Scientist: The target is an ABM domain-containing protein from Chloroflexota.

Target sequence: MIVSVLSRKTAITDPDEWDRRAGRLLERLRPLLERQPGFLGIELSHGEGDSMTEVTRWRSLADCQHYVRDGAAATAATISDALLPTAPYPNGAWTRETREVET

Starting binder: SVRRLTPAELDDLAETFLALAAAGATETMKRTLRPADAEELVRRAQRKGREDYDPPIEVTHRREGDYIIITFGVNPNFPVIIRLD

Modelled complex:
């Protein structure tokens, strides 16, 4: 199984507002991601302070890589930034770590 | 330890990073690879950047301890960081 961890800091610091926006974000992202070949699941985590992680799970490296370079990942990033705005550069810079995990 | 990648997987990584670099991506990409796969990834990315793009995409790299940092001349804001395992 392939895990893609997308991390950034958000401009939303209030926990209740963050939770509401995260719920709306998942509602928007899930239909998009469920159409992607090899998609297995998504979760959002509120990290320490204003940090956020988006974890996507994929059946294969090829499926994950196709998503990442296809227009779908750019669309997902646009939706994510609209609902949970990224903190100003450089503190909000996006990091994507992809790793294989045993199932 | 991480597994060895197939030639097809190494090609797919190289193509993906070049396509993202050419598209103006700004995220930092991170991977963990065997040293031999990291070296092969760099060679494939350099060849594909030179051969498959017009104008060619320069692909450079440096080693920093247990890491290789890959950068693309067309997009200096898109580093790929490889942890060697």
């Amino acid at each position: 199984m392939i895990v893609s961890v997308l991390s950034r800091k958000t401009a939303i610091t209030d926990p209740d507002e963050w939770d509401r926006r995260a719920g709306r974000l998942l509602e928007r992202l899930r239909p998009l991601l469920e159409r992607q070949p090899g998609f297995l699941g998504i979760e959002l985590s509120h990290g320490e302070g204003d940090s956020m992680t988006e974890v996507t799970r994929w059946r294969s490296l090829a499926d994950c890589q196709h998503y990442v370079r296809d227009g779908a990942a750019a669309t997902a990033a646009t939706i994510s930034d609209a609902l949970l705005p990224t903190a100003p550069y450089p503190n909000g810079a996006w990091t994507r770590e992809t790793r294989e995990v045993e199932t | 330890s991480v597994r060895r990648l197939t030639p097809a997987e190494l090609d797919d990584l190289a193509e993906t990073f070049l396509a993202l670099a050419a598209a103006g991506a700004t995220e930092t990409m991170k991977r963990t690879l065997r040293p031999a796969d990291a070296e092969e990834l760099v060679r494939r990315a350099q060849r594909k950047g030179r051969e498959d793009y017009d104008p060619p995409i320069e692909v450079t790299h440096r080693r920093e301890g247990d890491y290789i940092i890959i950068t693309f001349g067309v997009n200096p804001n898109f580093p790929v960081i490889i942890r060697l395992d």

The structures and binding outcomes here are all predictions, with no experimental measurements behind them.

What happens when the binder's Arg3 goes to Lys and Lys30 to Ala?

Colleague: That is a large predicted loss, and the complex can no longer be modelled reliably. In the parent, our best design so far, loop residue Arg3 forms a salt bridge with the target's Glu100. Lys30, in the binder's first strand, lies against target Thr95 and Glu97 and makes backbone hydrogen bonds to Arg96 and Thr98. Alanine could keep those bonds but has little side chain to offer. Either substitution could be responsible.

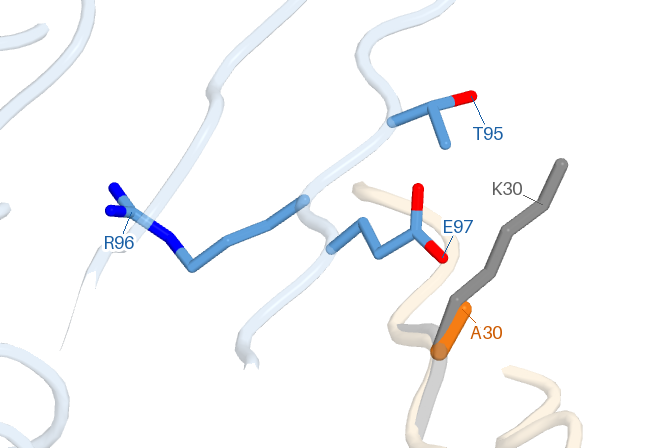
Lys30 to Ala, overlaid on the parent's pose near target Thr95, Arg96 and Glu97, with the old side chain gray, the new one orange and target residues blue. Here and below, any dashes link polar atoms that lie close in one sampled model; only those that persist from model to model count as bonds in the text.

Scientist: How about Glu15 to Leu with Met29 to Ala?

Colleague: The pair is expected to hurt badly, leaving no trustworthy pose. Glu15, in the binder's first helix, pairs with the target's Arg69, while Met29 in the strand rests against target Arg96. Leucine removes a charge and alanine removes bulk, and their effects can't be separated.

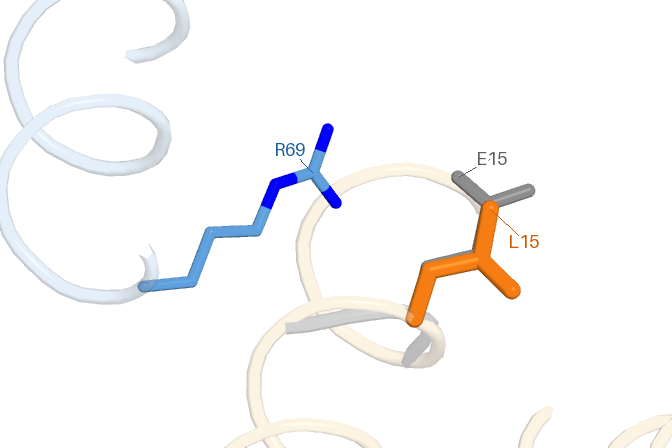
Glu15 to Leu beside target Arg69, overlaid on the parent's pose.

Scientist: And Glu9 to His with Glu27 to Val?

Colleague: This variant is computed to be strongly unfavorable, with an uncertain placement. The parent's helical Glu9 touches target Leu61. Its strand residue Glu27 lies against target Trp94 and forms a salt bridge with Arg96. Short, nonpolar valine can't make that bridge, which may contribute.

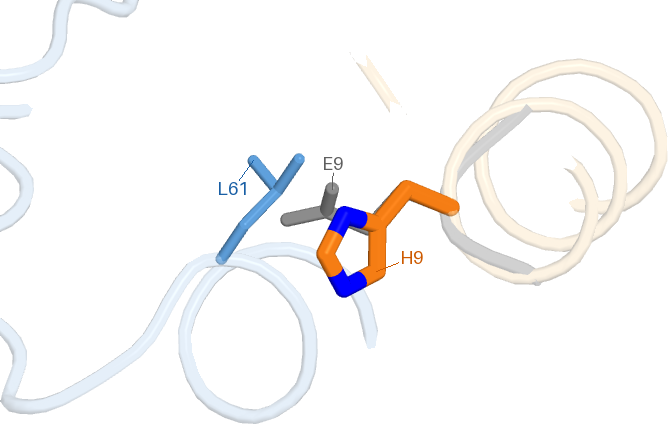
Glu9 to His near target Leu61, overlaid on the parent's pose.

Scientist: What about Glu15 to His and Lys30 to Arg?

Colleague: Together they are predicted to diminish binding sharply. Histidine gives up the negative charge facing target Arg69. Arginine stays positive beside target Glu97, though its tip is broader than lysine's. With no dependable model of the complex, the cause remains open.

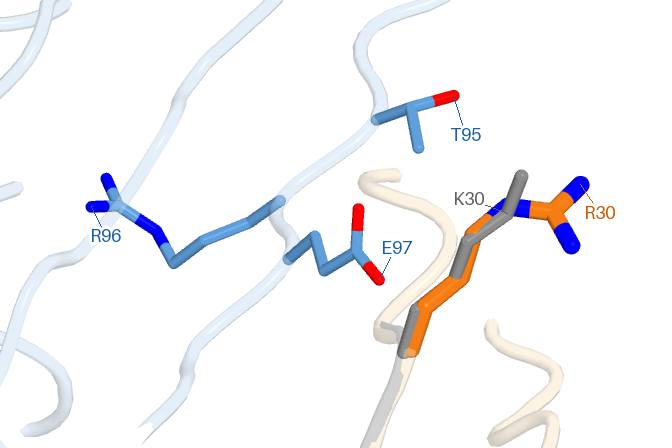
Lys30 to Arg, overlaid on the parent's pose by target Thr95, Arg96 and Glu97.

Scientist: Suppose Arg3 goes to Lys and Glu15 to Thr.

Colleague: That is far inferior by the score, and the binder finds no convincing position. Lysine could in principle still pair with target Glu100. Threonine can't form a salt bridge with target Arg69, and its branched side chain is less suited to a helix, but neither substitution is isolated.

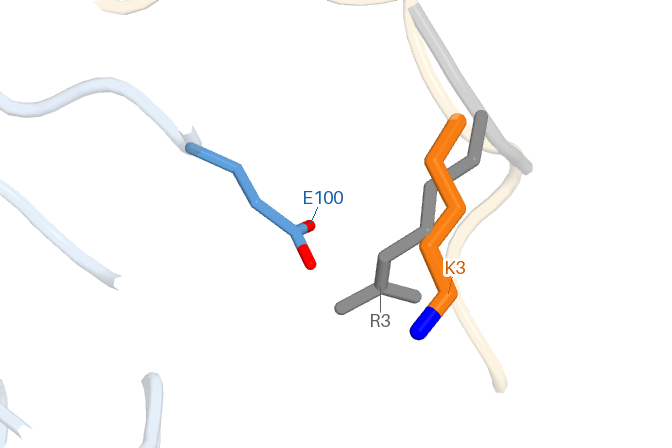
Arg3 to Lys near target Glu100, overlaid on the parent's pose.

Scientist: What do Lys30 to Phe and Arg31 to Glu do?

Colleague: They bring a heavy predicted loss, again without a reliable complex. The parent's Arg31 hydrogen-bonds to target Gln65 and Thr98, linking a helix and a strand. Glutamate is shorter and can't donate those bonds, while phenylalanine removes the positive charge near target Glu97. Both plausibly suit this polar surface poorly.

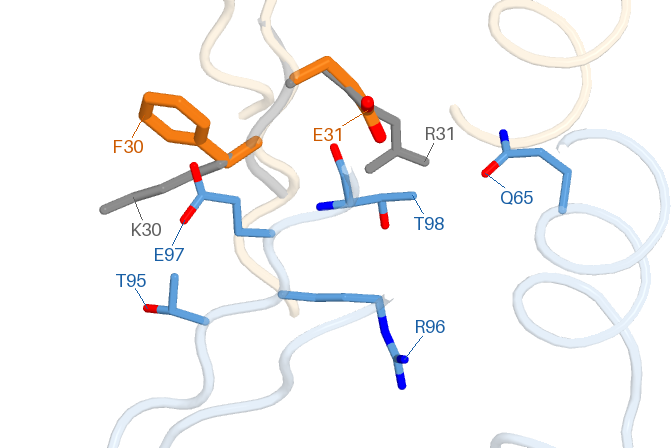
Lys30 to Phe and Arg31 to Glu, overlaid on the parent's pose with target Gln65 and Thr95 through Thr98.

Scientist: And Glu9 to Phe with Glu27 to Arg?

Colleague: Those are expected to hurt greatly, and the pose is unresolved. Phenylalanine might seem a natural neighbor for target Leu61, but it comes with a charge reversal facing target Arg96. A salt bridge turning into repulsion is one possible explanation.

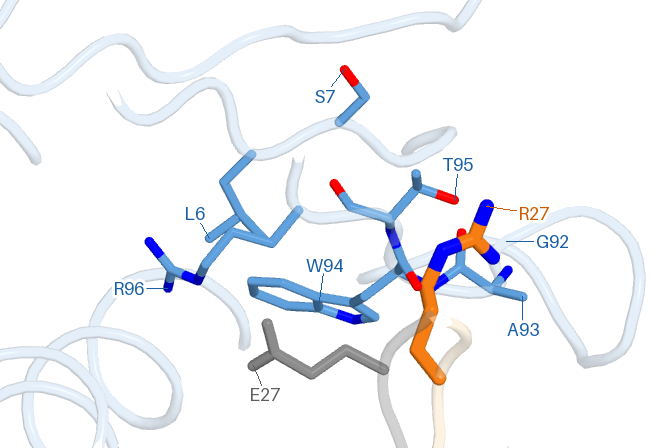
Glu27 to Arg, overlaid on the parent's pose among target Leu6, Ser7 and Gly92 through Arg96.

Scientist: How does Leu13 to Ile with Thr26 to Pro fare?

Colleague: It is computed to be favorable, so this variant becomes the parent. In the binder's helix, Leu13 lay against target Gln65, whereas Ile13 only grazes Gln65 and Leu61. The binder's Thr16 gains a hydrogen bond to Gln65, and its Arg31 loses the one to target Thr98. Loop position 26 has no persistent target contact before or after. Proline may stiffen the approach to the strand, but the contacts don't settle which substitution helps.

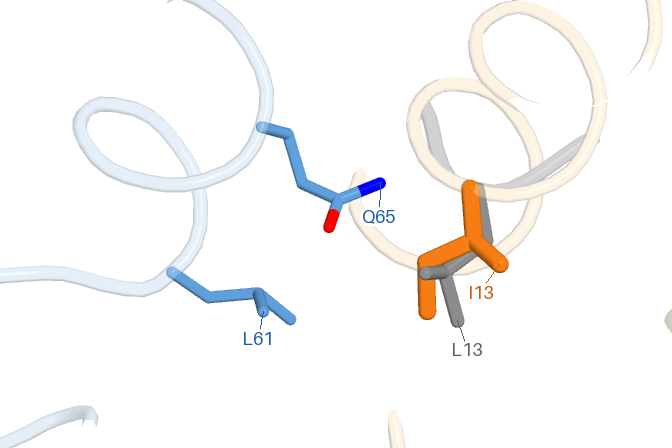
Leu13 to Ile beside target Leu61 and Gln65.

Scientist: What about Glu15 to Arg and Met29 to Gln?

Colleague: They are predicted to boost binding, and both carry forward into the new parent. Arg15 replaces a salt bridge with a positive charge close to target Arg69, so that bridge appears dispensable here. Gln29 rests against target Arg96 as methionine did, with a more polar tip. Meanwhile, the binder's Thr16 picks up a hydrogen bond to Arg69 and its Glu27 gains side-chain packing with Arg96. Those neighboring gains may outweigh the repulsion.

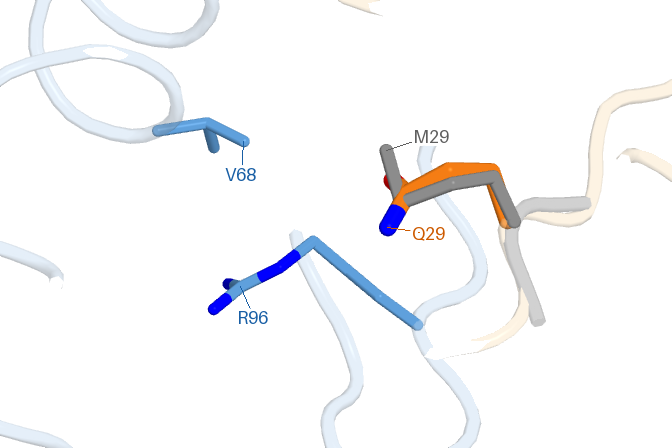
Met29 to Gln with target Val68 and Arg96.

Scientist: From there, what if Arg15 goes to Lys and Glu27 to Tyr?

Colleague: Predicted binding is essentially unchanged, so the parent stays. Lys15 keeps a positive charge near target Arg69 and now touches it. Glu27 contacted target Leu6, Trp94 and Arg96. Tyrosine retains the latter two and trades the Arg96 salt bridge for a hydrogen bond, while the binder's Gln29 loses contact with Arg96. A long side chain with a polar tip may be enough at 27.

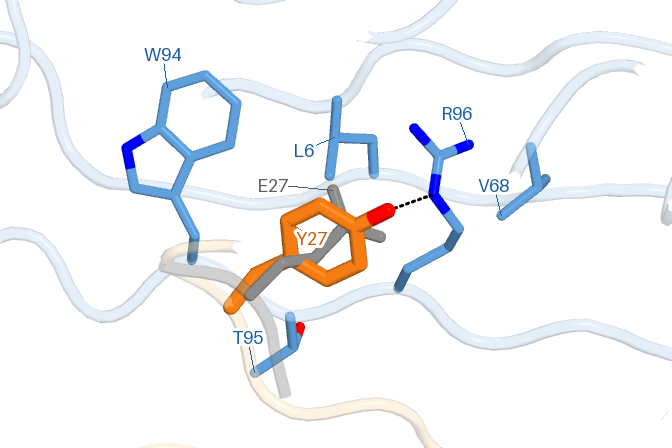
Glu27 to Tyr among target Leu6, Val68, Trp94, Thr95 and Arg96.

Scientist: And Arg3 to Ala with Asn77 to Tyr?

Colleague: A steep predicted loss follows, with no credible docking. Alanine can't reproduce the salt bridge to target Glu100. Asn77, in a binder loop, had no lasting target contact, though a bulky tyrosine could disturb that loop. Either might matter.

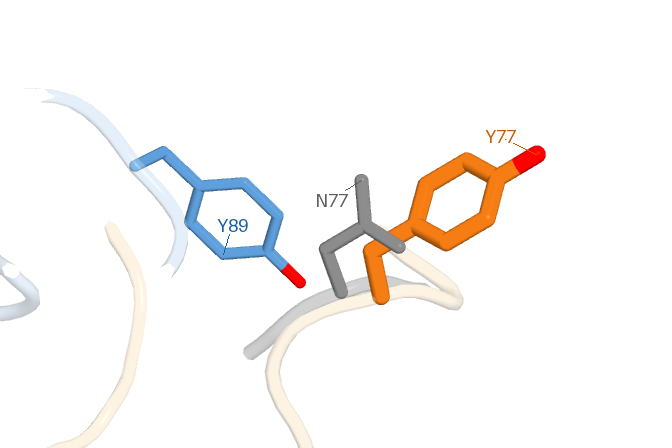
Asn77 to Tyr near target Tyr89, overlaid on the parent's pose.

Scientist: What comes of Glu9 to Arg and Phe78 to Trp?

Colleague: The variant is much inferior by the score. Arginine reverses the charge next to target Leu61, and tryptophan enlarges a loop residue that only brushed target Ala93. The new pose is too uncertain to read, and the old contacts don't explain so large a drop.

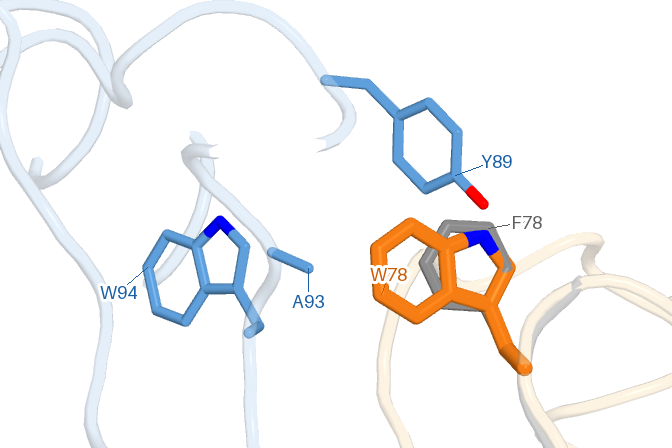
Phe78 to Trp, overlaid on the parent's pose near target Tyr89, Ala93 and Trp94.

Scientist: How about Thr16 to Asn and Leu20 to Phe, both in the binder's helix?

Colleague: That combination is computed to be highly unfavorable. Thr16 hydrogen-bonds to target Gln65 and Arg69 and nestles against Gln65 and Val68. Asparagine touches Gln65 and Arg69, but bonds only to the backbone of Gln65 and loses Val68. Phe20 meets Val68 as leucine did, and the binder's Gln29 slips off target Arg96. The changes around 16 are a plausible cause, though the larger ring at 20 could contribute.

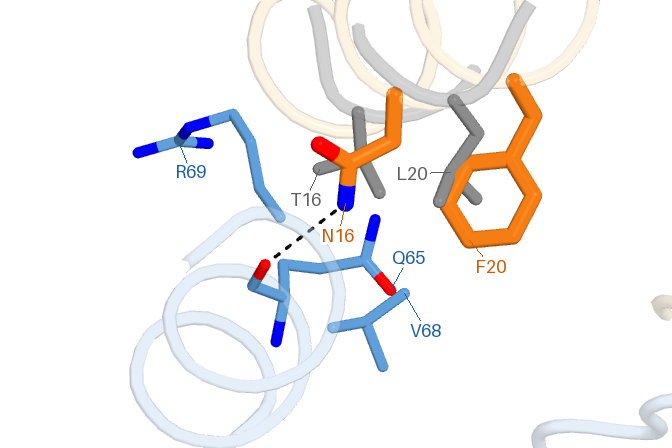
Thr16 to Asn and Leu20 to Phe facing target Gln65, Val68 and Arg69.

Scientist: And Glu9 to Met with Thr16 to Tyr?

Colleague: They are expected to hurt. Met9 fails to hold the contact with target Leu61. Tyr16 spreads over target Gln65, Val68 and Arg69 but makes neither of threonine's hydrogen bonds. The binder's Asp12 loses its Gln65 contact and Arg69 salt bridge, and its Arg15 is no longer close to Arg69. The ring may be holding the helices apart.

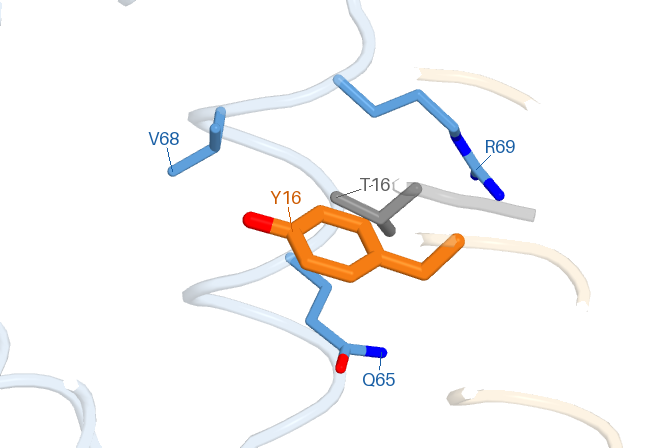
Thr16 to Tyr against target Gln65, Val68 and Arg69.

Scientist: What about Arg3 to Lys with Thr16 to Ser?

Colleague: The pair is predicted to diminish binding greatly. Lys3 keeps the salt bridge to target Glu100. Ser16 keeps both hydrogen bonds and touches target Arg69, but no longer fits snugly against Gln65 and Val68. Serine lacks threonine's methyl group, which suggests that hydrogen bonds alone aren't enough, although the lysine may also carry a cost.

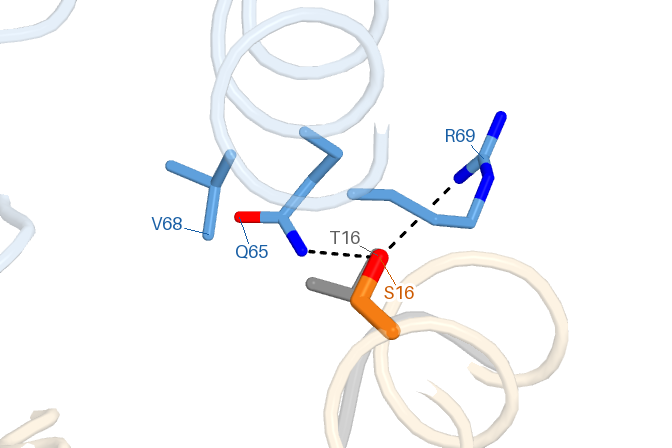
Thr16 to Ser near target Gln65, Val68 and Arg69.

Scientist: And Arg3 to Lys with Thr16 to His?

Colleague: That is a predicted loss, though a milder one than with serine. Lys3 again pairs with target Glu100. His16 contacts target Gln65, Val68 and Arg69, hydrogen-bonding only to Arg69. The binder's Glu9 loses target Leu61, and its Asp12 loses Gln65 and Arg69. Since both variants carry Lys3, their difference comes from position 16, perhaps because histidine still reaches Val68.

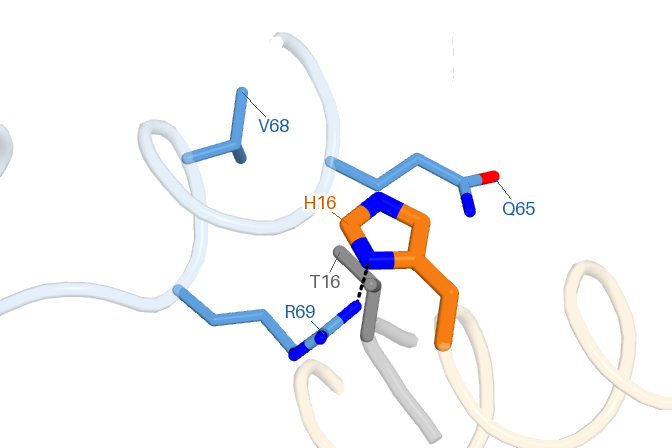
Thr16 to His beside target Gln65, Val68 and Arg69.

Scientist: What do Asp12 to Ser and Glu27 to Asp do?

Colleague: They are expected to hurt severely, and no reliable pose emerges. Serine can't replace the salt bridge from Asp12 to target Arg69. Aspartate keeps the charge at 27 but is one carbon shorter, so it may struggle to span target Leu6, Trp94 and Arg96. The two effects can't be untangled.

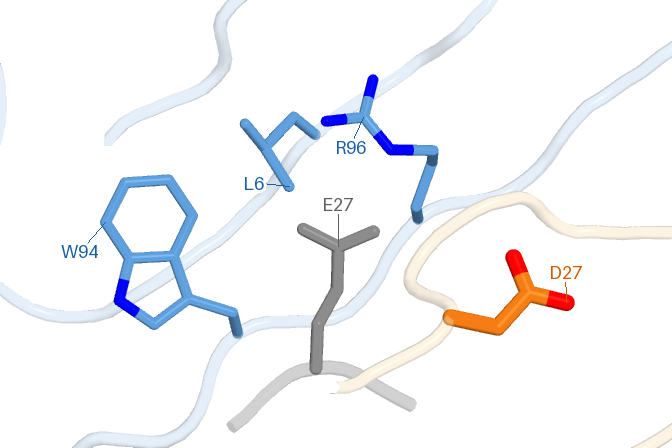
Glu27 to Asp, overlaid on the parent's pose near target Leu6, Trp94 and Arg96.

Scientist: Which design comes out best overall?

Colleague: The parent carrying Leu13 to Ile, Glu15 to Arg, Thr26 to Pro and Met29 to Gln. It is far superior to the starting design by the score, and its interface is predicted with confidence.

Its sequence is: SVRRLTPAELDDIARTFLALAAAGAPETQKRTLRPADAEELVRRAQRKGREDYDPPIEVTHRREGDYIIITFGVNPNFPVIIRLD

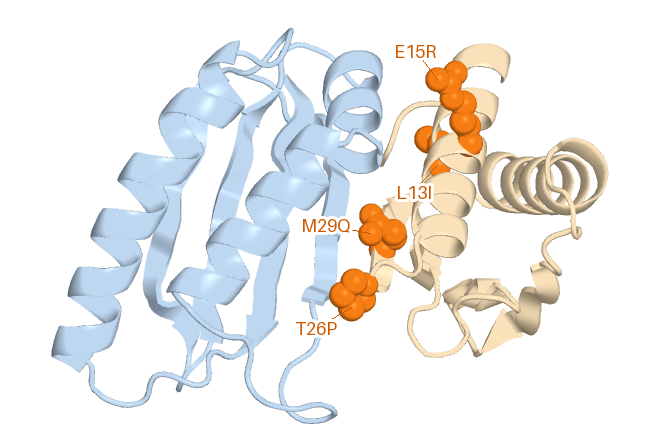
The final complex, with the target pale blue, the binder pale orange and side chains that differ from the start as orange spheres.

Scientist: So what does this target want from a binder?

Colleague: The predictions favor a strand paired with the target's strand, alongside a helix against its helix. Binder Thr28 and Lys30 supply backbone hydrogen bonds to target Trp94, Arg96 and Thr98. Position 27 seems to need a long side chain that can bond with Arg96, such as glutamate or possibly tyrosine, and glutamine suits 29. The best design also keeps positive side chains at 3, facing target Glu100, at 30, beside Glu97, and at 31, bonding to Gln65.

On the binder's helix, the predictions favor threonine at 16, which is compact, bonds to target Gln65 and Arg69, and touches Val68. Around it, acidic Asp12 pairs with Arg69, nonpolar Leu20 meets Val68, and Glu9 and Ile13 lie against Leu61. Position 15 tolerates a positive charge.

They argue against shrinking or enlarging Thr16, putting a short or positive side chain at 27, and replacing Arg3, Glu9, Asp12, Lys30 or Arg31. Every substitution came with a partner, so these preferences are inferences about each position.